The target is a DDE-type integrase/transposase/recombinase from Bacilli.

Target sequence: KKFKPGYSLSDHINRKNLIQTEPTKKNKVWSTDITYIPTQQGRDYLSTIMDRYTKKVIAWDLGKRMTVELVQKTLNKAIKSQDYPEAVILHSDQGSQYTSLEYEELLKYYGMTHSFSR

Starting minibinder sequence: MKIIILMVNEETNQVLVAVKNDDGTYSLRSFDFDEDGNPENPSTSGGTYSEEDIKEMKDDFRKDLGAFEFDEDDKEIIELVKEVLKKQ

Predicted structure:
Amino acid sequence: KKFKPGYSLSDHINRKNLIQTEPTKKNKVWSTDITYIPTQQGRDYLSTIMDRYTKKVIAWDLGKRMTVELVQKTLNKAIKSQDYPEAVILHSDQGSQYTSLEYEELLKYYGMTHSFSR
Amino acid sequence: MKIIILMVNEETNQVLVAVKNDDGTYSLRSFDFDEDGNPENPSTSGGTYSEEDIKEMKDDFRKDLGAFEFDEDDKEIIELVKEVLKKQ
Repeated sequence: KKFKPGYSLSDHINRKNLIQTEPTKKNKVWSTDITYIPTQQGRDYLSTIMDRYTKKVIAWDLGKRMTVELVQKTLNKAIKSQDYPEAVILHSDQGSQYTSLEYEELLKYYGMTHSFSR
Repeated sequence: MKIIILMVNEETNQVLVAVKNDDGTYSLRSFDFDEDGNPENPSTSGGTYSEEDIKEMKDDFRKDLGAFEFDEDDKEIIELVKEVLKKQ
């Protein structure tokens, strides 16, 4: 079951799914998500970014908490590893880590467009 | 020291491993290696896992995360991880 973080008020009304067809080459559409990993003491979190064309994870980070910093680190790694591609669409759920002002500013900095699942 | 490789990405130079603790449980460790083999931004799981949990996780990662074909017994990766762990 997915943990639902707090709601970001500033951007929720303009969040739409922008994926109408699957991409035809790599570095056009990326998906990001946090995998909740149960442990004997609670949960660990694995932040991932996956290329929707290749279906491969292109970056990840392991964390003890589901934070904006965790998902920012993963995005920075993905961008660097692909040599700073232009105009990538990033698809995520509407978790508070992805709707935060800090994350949206980072996407804008990289020239990315944010697509949201429902 | 027992180390199980869970995920490798050669483009990011990232490795995710399970490391067996003295009490028989496992912890997860993630390493970003630079060109010289030095770790950057290492991370460690908050909790521990049974061997059975690790087996299930390995299968799940291959199915759910588009697992790469990698050699689970890659000696270079295991040795790099061991070197980092010895310094801690």

All structures here, and all judgments of whether a mutation helps, harms or preserves binding, are computed rather than measured.

The first variant is Met7Ala/Asn9Lys, in the binder's first strand. Both original residues rest against target Trp60, and Asn9 also hydrogen-bonds to the target backbone at Val57 and Ile58. Predicted binding is essentially unchanged, so the starting design is kept. Ala7 hardly reaches Trp60, and Lys9 keeps the bond to Val57 but only packs against Ile58. Binder Leu65 now meets Trp60, which may offset these losses.

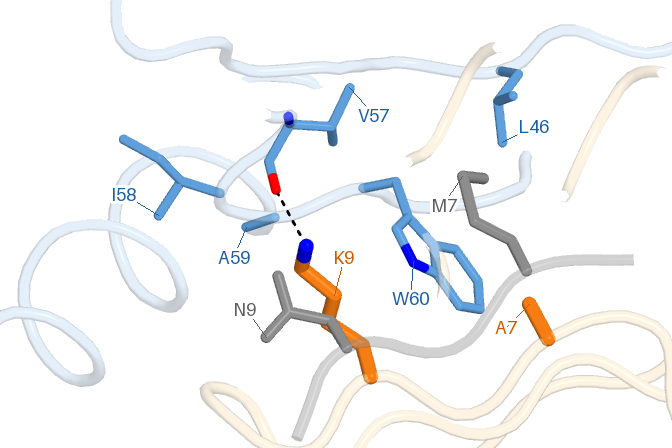
Met7Ala/Asn9Lys beside target Val57, Ile58 and Trp60, with old side chains in gray, new ones in orange and target residues in blue. Dashes in these pictures mark polar contacts in a single prediction; the text counts only contacts that most of the models share.

Asp32Glu/Gly47Pro alters a third-strand aspartate, which forms a salt bridge with target Lys77 near the like-charged target Asp61, and a loop glycine whose backbone bonds to target Asp44. The variant scores far below the starting design. It cannot be placed on the target with confidence. Proline lacks an amide hydrogen and restricts the backbone, so it may disrupt the loop, although Glu32 could also contribute.

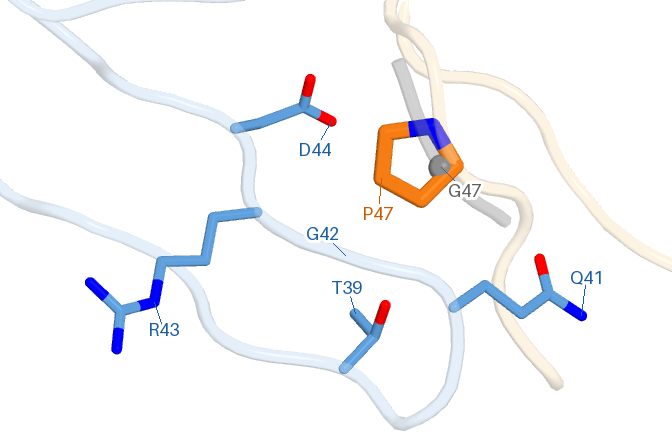
Gly47Pro beside target Thr39, Gln41 and Asp44.

In Met7Gln/Ser43Ile, the methionine lying against target Trp60 is replaced along with a fourth-strand serine that grazes target Leu62. The pair is predicted to impair binding. Gln7 still meets Trp60 and Ile43 now packs against Leu62, so the contacts offer no clear explanation.

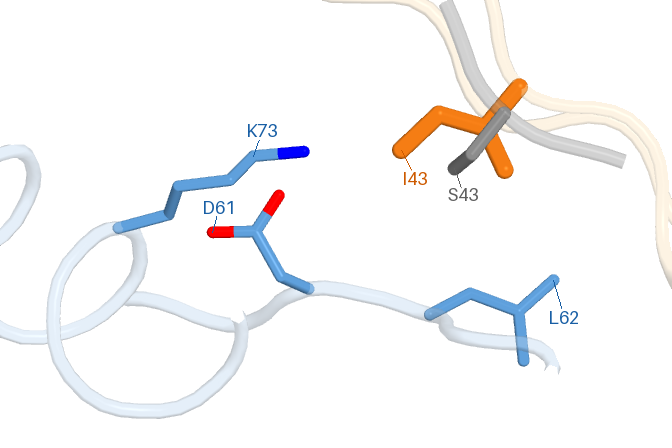
Ser43Ile with target Asp61, Leu62 and Lys73.

Gly47Asn/Asp64Trp changes the loop glycine bonded to target Asp44 and a first-helix aspartate at the edge of target Met50. The calculation disfavors it. Asn47 bonds to Asp44 and the backbone of target Arg43, and Trp64 reaches target Thr35, but binder Thr48 loses its hydrogen bonds to target Gln40. A side chain at position 47 may make its contacts at its neighbor's expense.

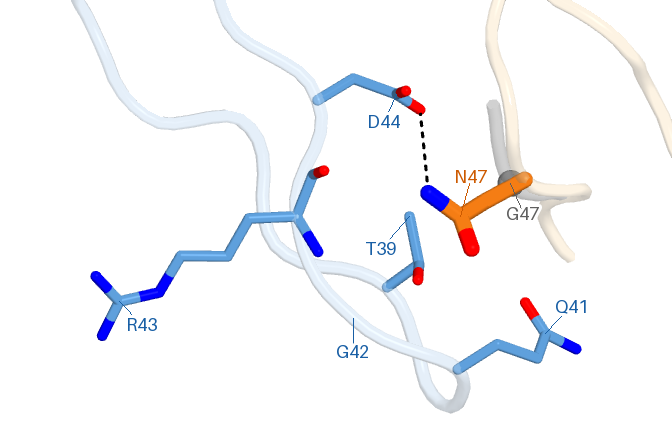
Gly47Asn near target Thr39, Arg43 and Asp44.

Glu11Trp/Phe68Tyr involves two binder loops, where Glu11 hydrogen-bonds to target Gln82 and Phe68 lies against target Lys56 and Val57. This variant scores about level with the starting design and is not kept. Trp11 trades the hydrogen bond for packing on target Ile58, while Tyr68 finds no lasting contact. The new packing may balance the losses, or the original contacts may be worth little.

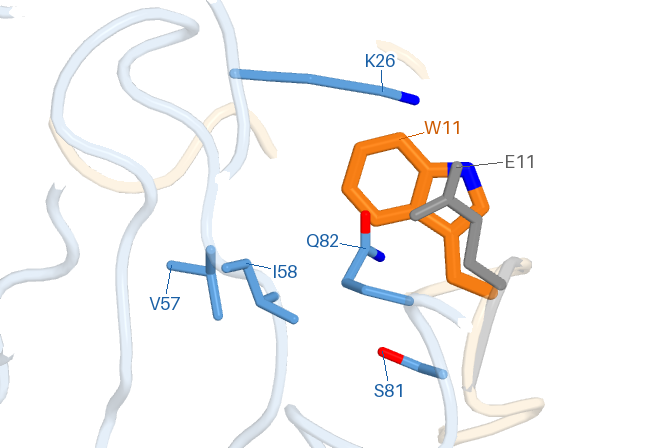
Glu11Trp with target Ile58, Ser81 and Gln82.

Glu11Asp/Leu16Met shortens the glutamate bonded to target Gln82 and replaces a second-strand leucine resting on target Trp60. Predicted binding stays about the same, and the starting design stands. Met16 maintains the packing, as suits another nonpolar residue of similar size. Asp11 only brushes target Ser81 and Gln82, which suggests that the hydrogen bond is dispensable.

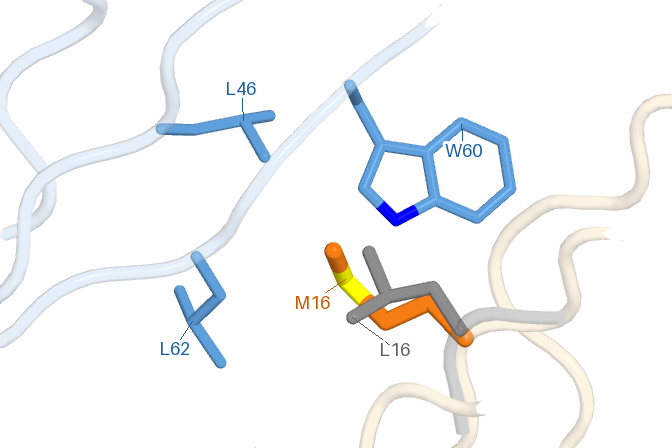
Leu16Met among target Leu46, Trp60 and Leu62.

Glu11Pro/Phe68Asn again replaces the binder's partner for target Gln82 and the ring on target Lys56 and Val57. It is predicted to improve binding and becomes the best design so far. Pro11 has only glancing contact with target Ser81 and Gln82, Asn68 has no steady partner, and binder Asn9 loses its bond to Val57. These contacts do not explain the gain. Proline might stiffen its loop, but neither mutation can be credited alone.

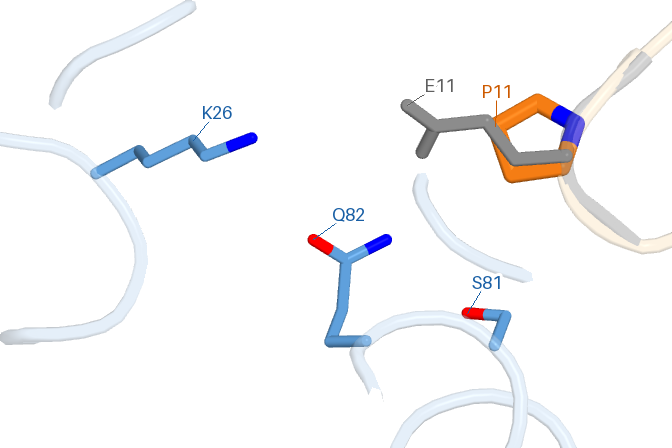
Glu11Pro near target Lys26, Ser81 and Gln82.

On this background, Ser30Asn/Ser43Gly changes a third-strand serine that hydrogen-bonds to target Trp60 and the serine skimming target Leu62. Predicted binding is weaker. Asn30 preserves the hydrogen bond, but Gly43 has no persistent contact, and binder Gly47 loses its bond to target Asp44. Glycine is a poor strand former and may loosen the segment leading into that loop.

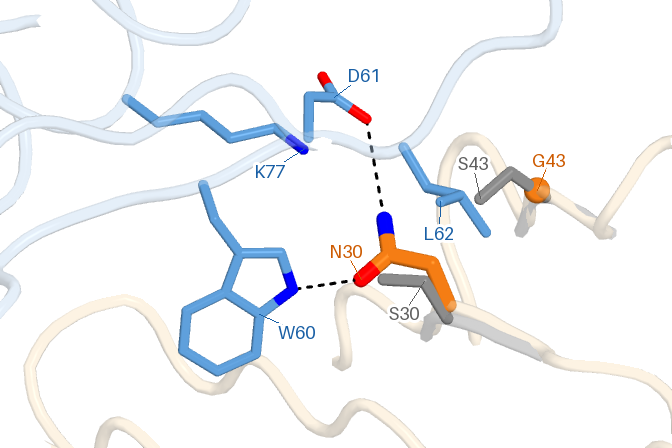
Ser30Asn/Ser43Gly beside target Trp60, Asp61 and Leu62.

Pro11Ile/Gln14Ile/Phe61His spans three parts of the binder. Pro11 sits at the fringe of target Ser81 and Gln82, second-strand Gln14 packs on target Trp60 and bonds to its backbone, and helical Phe61 meets target Leu46. The calculation strongly disfavors this variant and finds no reliable arrangement for the complex. Isoleucine cannot supply glutamine's side-chain hydrogen bond, and histidine is a more polar partner for leucine; either could matter.

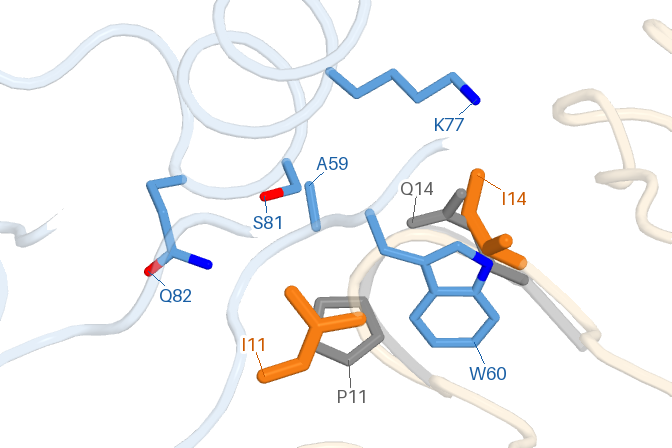
Pro11Ile and Gln14Ile, overlaid on the earlier design's pose, with target Trp60, Ser81 and Gln82.

Ser45Asn/Thr48Asn lies in the binder's glycine-rich loop. Ser45 lightly touches target Asp44, Leu62 and Lys64, whereas Thr48 bonds to target Gln40 and Gln41 through both backbone and side chain. The variant scores below the best design so far. Asn45 gains a backbone bond to target Lys64, but Asn48 scarcely meets the glutamines, and binder Gly46 and Gly47 lose their bonds to Asp44. The whole loop appears to be unseated.

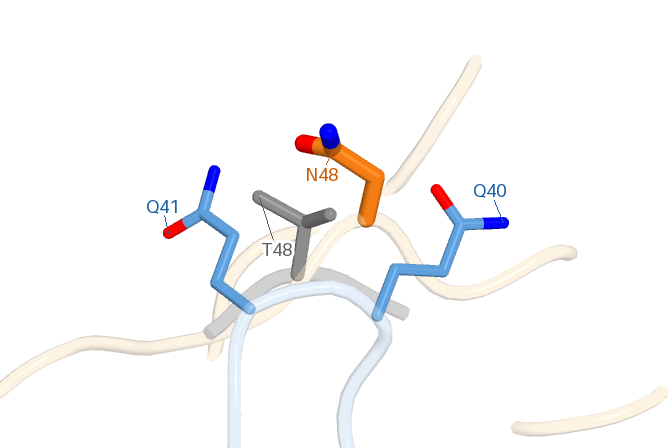
Binder Thr48Asn with target Gln40 and Gln41.

Asn9Ser/Pro42Thr/Asp64Lys replaces the asparagine that packs on target Trp60 and bonds to the backbone of target Ile58, a fourth-strand proline without a steady contact, and the aspartate grazing target Met50. The calculation favors it, and all three mutations are carried forward. Ser9 bonds to the target backbone at both Val57 and Ile58, while binder Thr12 gains a bond to the Ile58 backbone and packing on target Ile58 and Lys77. The shorter serine may let this region settle closer. Binder Thr42 and Lys64 have no stable contact with the target but could act indirectly.

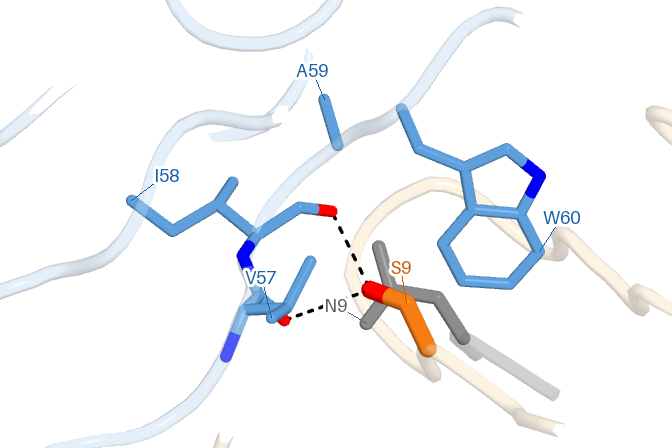
Asn9Ser beside target Val57, Ile58 and Trp60.

Gly47Val/Ser50Ala/Phe61Leu changes the glycine bonded to target Asp44, a loop serine just touching target Gln40, and the phenylalanine on target Leu46. Predicted binding is much weaker. Val47 packs against target Thr39 and Gln41 but lacks the bond to Asp44, and binder Thr48 loses its bonds to Gln40, as it does with Asn47. Leu61 hardly reaches Leu46. A crowded loop and thinner helix packing may both contribute.

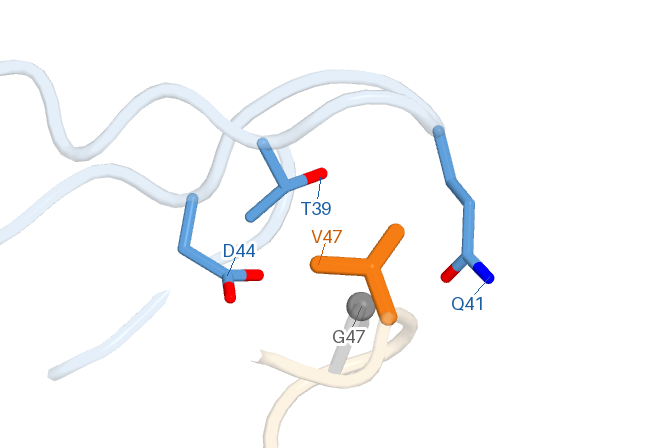
Gly47Val with target Thr39, Gln41 and Asp44.

Ser9Pro/Leu28Phe/Asn41Asp affects three binder strands. Ser9 bonds to target Val57 and Ile58, Leu28 rests on target Leu62, and Asn41 skirts target Asp61, Lys73 and Lys77. The combination is predicted to impair binding severely. Phe28 still meets Leu62, but Pro9 and Asp41 hold no steady contacts, and binder Thr12 loses its bond to Ile58. Proline is a plausible cause, since it cannot donate hydrogen bonds and fits poorly in strands.

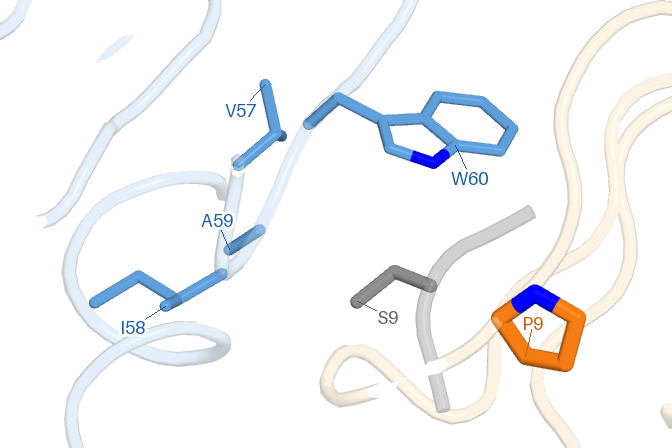
Ser9Pro near target Val57, Ile58 and Trp60.

Val8Ala/Leu28Val shrinks two strand residues, one marginally touching target Trp60 and the other packed against target Leu62. It scores below the best design so far. Ala8 remains marginal, Val28 barely reaches Leu62, and binder Gly47 loses its bond to target Asp44. Valine may be too short to fill this part of the interface.

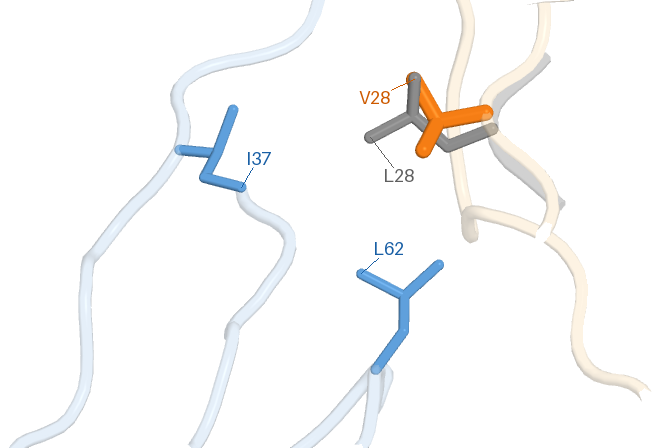
Leu28Val with target Ile37 and Leu62.

Leu65Phe/Ala67Ser concerns the binder's first helix and the loop after it. In the best design so far, Leu65 packs on target Leu46 and Thr48, while Ala67 lies against target Lys55 and shares a backbone hydrogen bond with it. Predicted binding is stronger, and both mutations are kept. Phe65 retains the leucine's contacts and adds target Met50 and Val57. Ser67 loses the hydrogen bond but touches target Lys55 and Lys56. The larger ring probably covers this mostly nonpolar patch better, though its effect is not isolated.

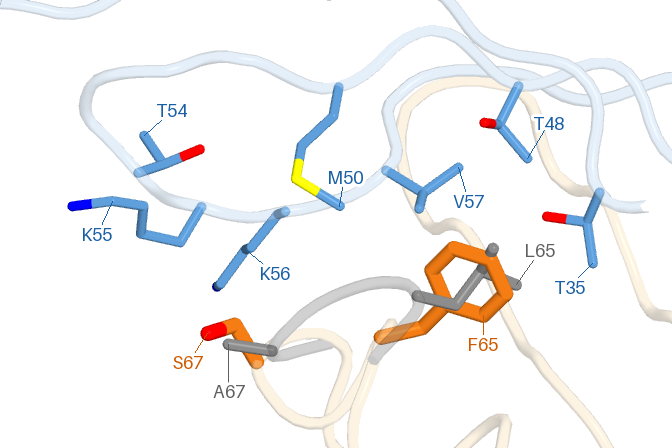
Leu65Phe/Ala67Ser with target Thr48, Met50, Lys55, Lys56 and Val57.

Ser9Asn/Thr12Ser/Ser43Gly changes the serine bonded to target Val57 and Ile58, the loop threonine nestled against target Ile58, Ala59 and Lys77, and the serine beside target Leu62. The variant is disfavored by the calculation. Asn9 and Ser12 keep their hydrogen bonds, but Ser12 packs only on Ala59, and binder Met7 loses contact with Val57. Removing threonine's methyl group may cost packing, and Gly43 may again loosen its strand.

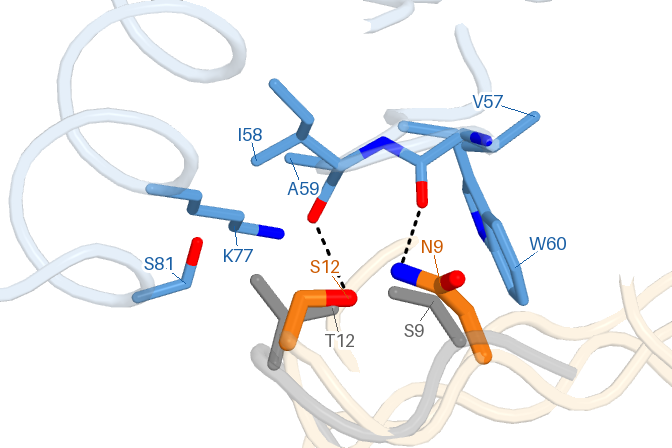
Ser9Asn and Thr12Ser beside target Val57, Ile58, Ala59 and Lys77.

Met57Val/Asn68Gln replaces a helical methionine that grazes target Ile37 and the loop asparagine, which by now packs on target Lys56 and Val57 and bonds to the latter's backbone. The calculation shows no clear preference, so neither mutation is adopted. Both new residues reproduce the old contacts, and small packing gains and losses elsewhere may cancel.

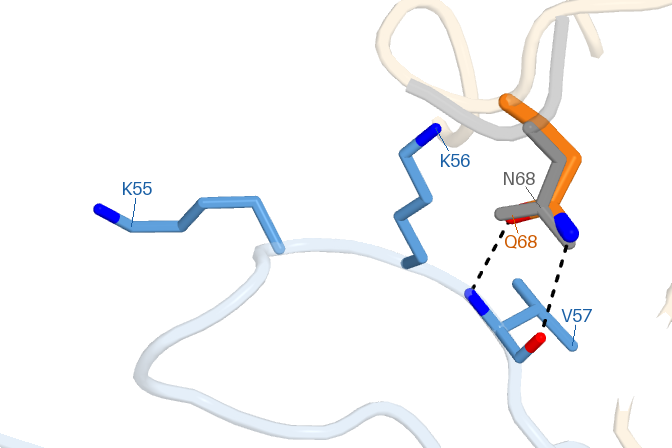
Asn68Gln with target Lys55, Lys56 and Val57.

The best design overall carries Asn9Ser/Glu11Pro/Pro42Thr/Asp64Lys/Leu65Phe/Ala67Ser/Phe68Asn. It scores far above the starting design, and its interface is predicted with confidence.

Final sequence: MKIIILMVSEPTNQVLVAVKNDDGTYSLRSFDFDEDGNPENTSTSGGTYSEEDIKEMKDDFRKKFGSNEFDEDDKEIIELVKEVLKKQ

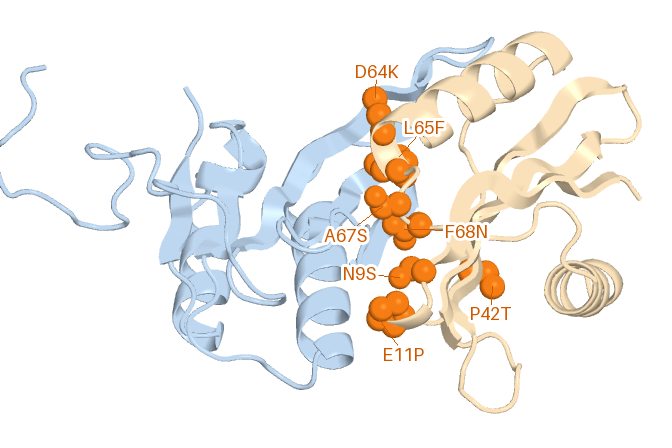
The final complex, with the target in pale blue, the binder in pale orange and side chains that differ from the start as orange spheres.

The predictions favor a binder that surrounds target Trp60 and hydrogen-bonds to the backbone beside it. Binder Met7 and Leu16 provide nonpolar packing, while Ser9, Thr12, Gln14 and Ser30 provide the hydrogen bonds. Nearby, binder Leu28 covers target Leu62 and binder Asp32 pairs with target Lys77. On the helix, large aromatic residues at binder positions 61 and 65 suit the patch formed by target Leu46, Thr48, Met50 and Val57. The binder loop of Gly46, Gly47, Thr48 and Tyr49 is best left intact to bond with target Gln40, Gln41 and Asp44, whereas binder positions 11 and 68 accept several kinds of side chain.

Because the mutations come in groups, the cautions are inferences. The predictions argue against adding a side chain at binder position 47, putting proline at 9 or glycine at 43, shortening the residues at 12 and 28, and replacing Gln14, Thr48 or Phe61. New packing appears most useful when it leaves the hydrogen bonds to target Gln40, Asp44 and Ile58 in place.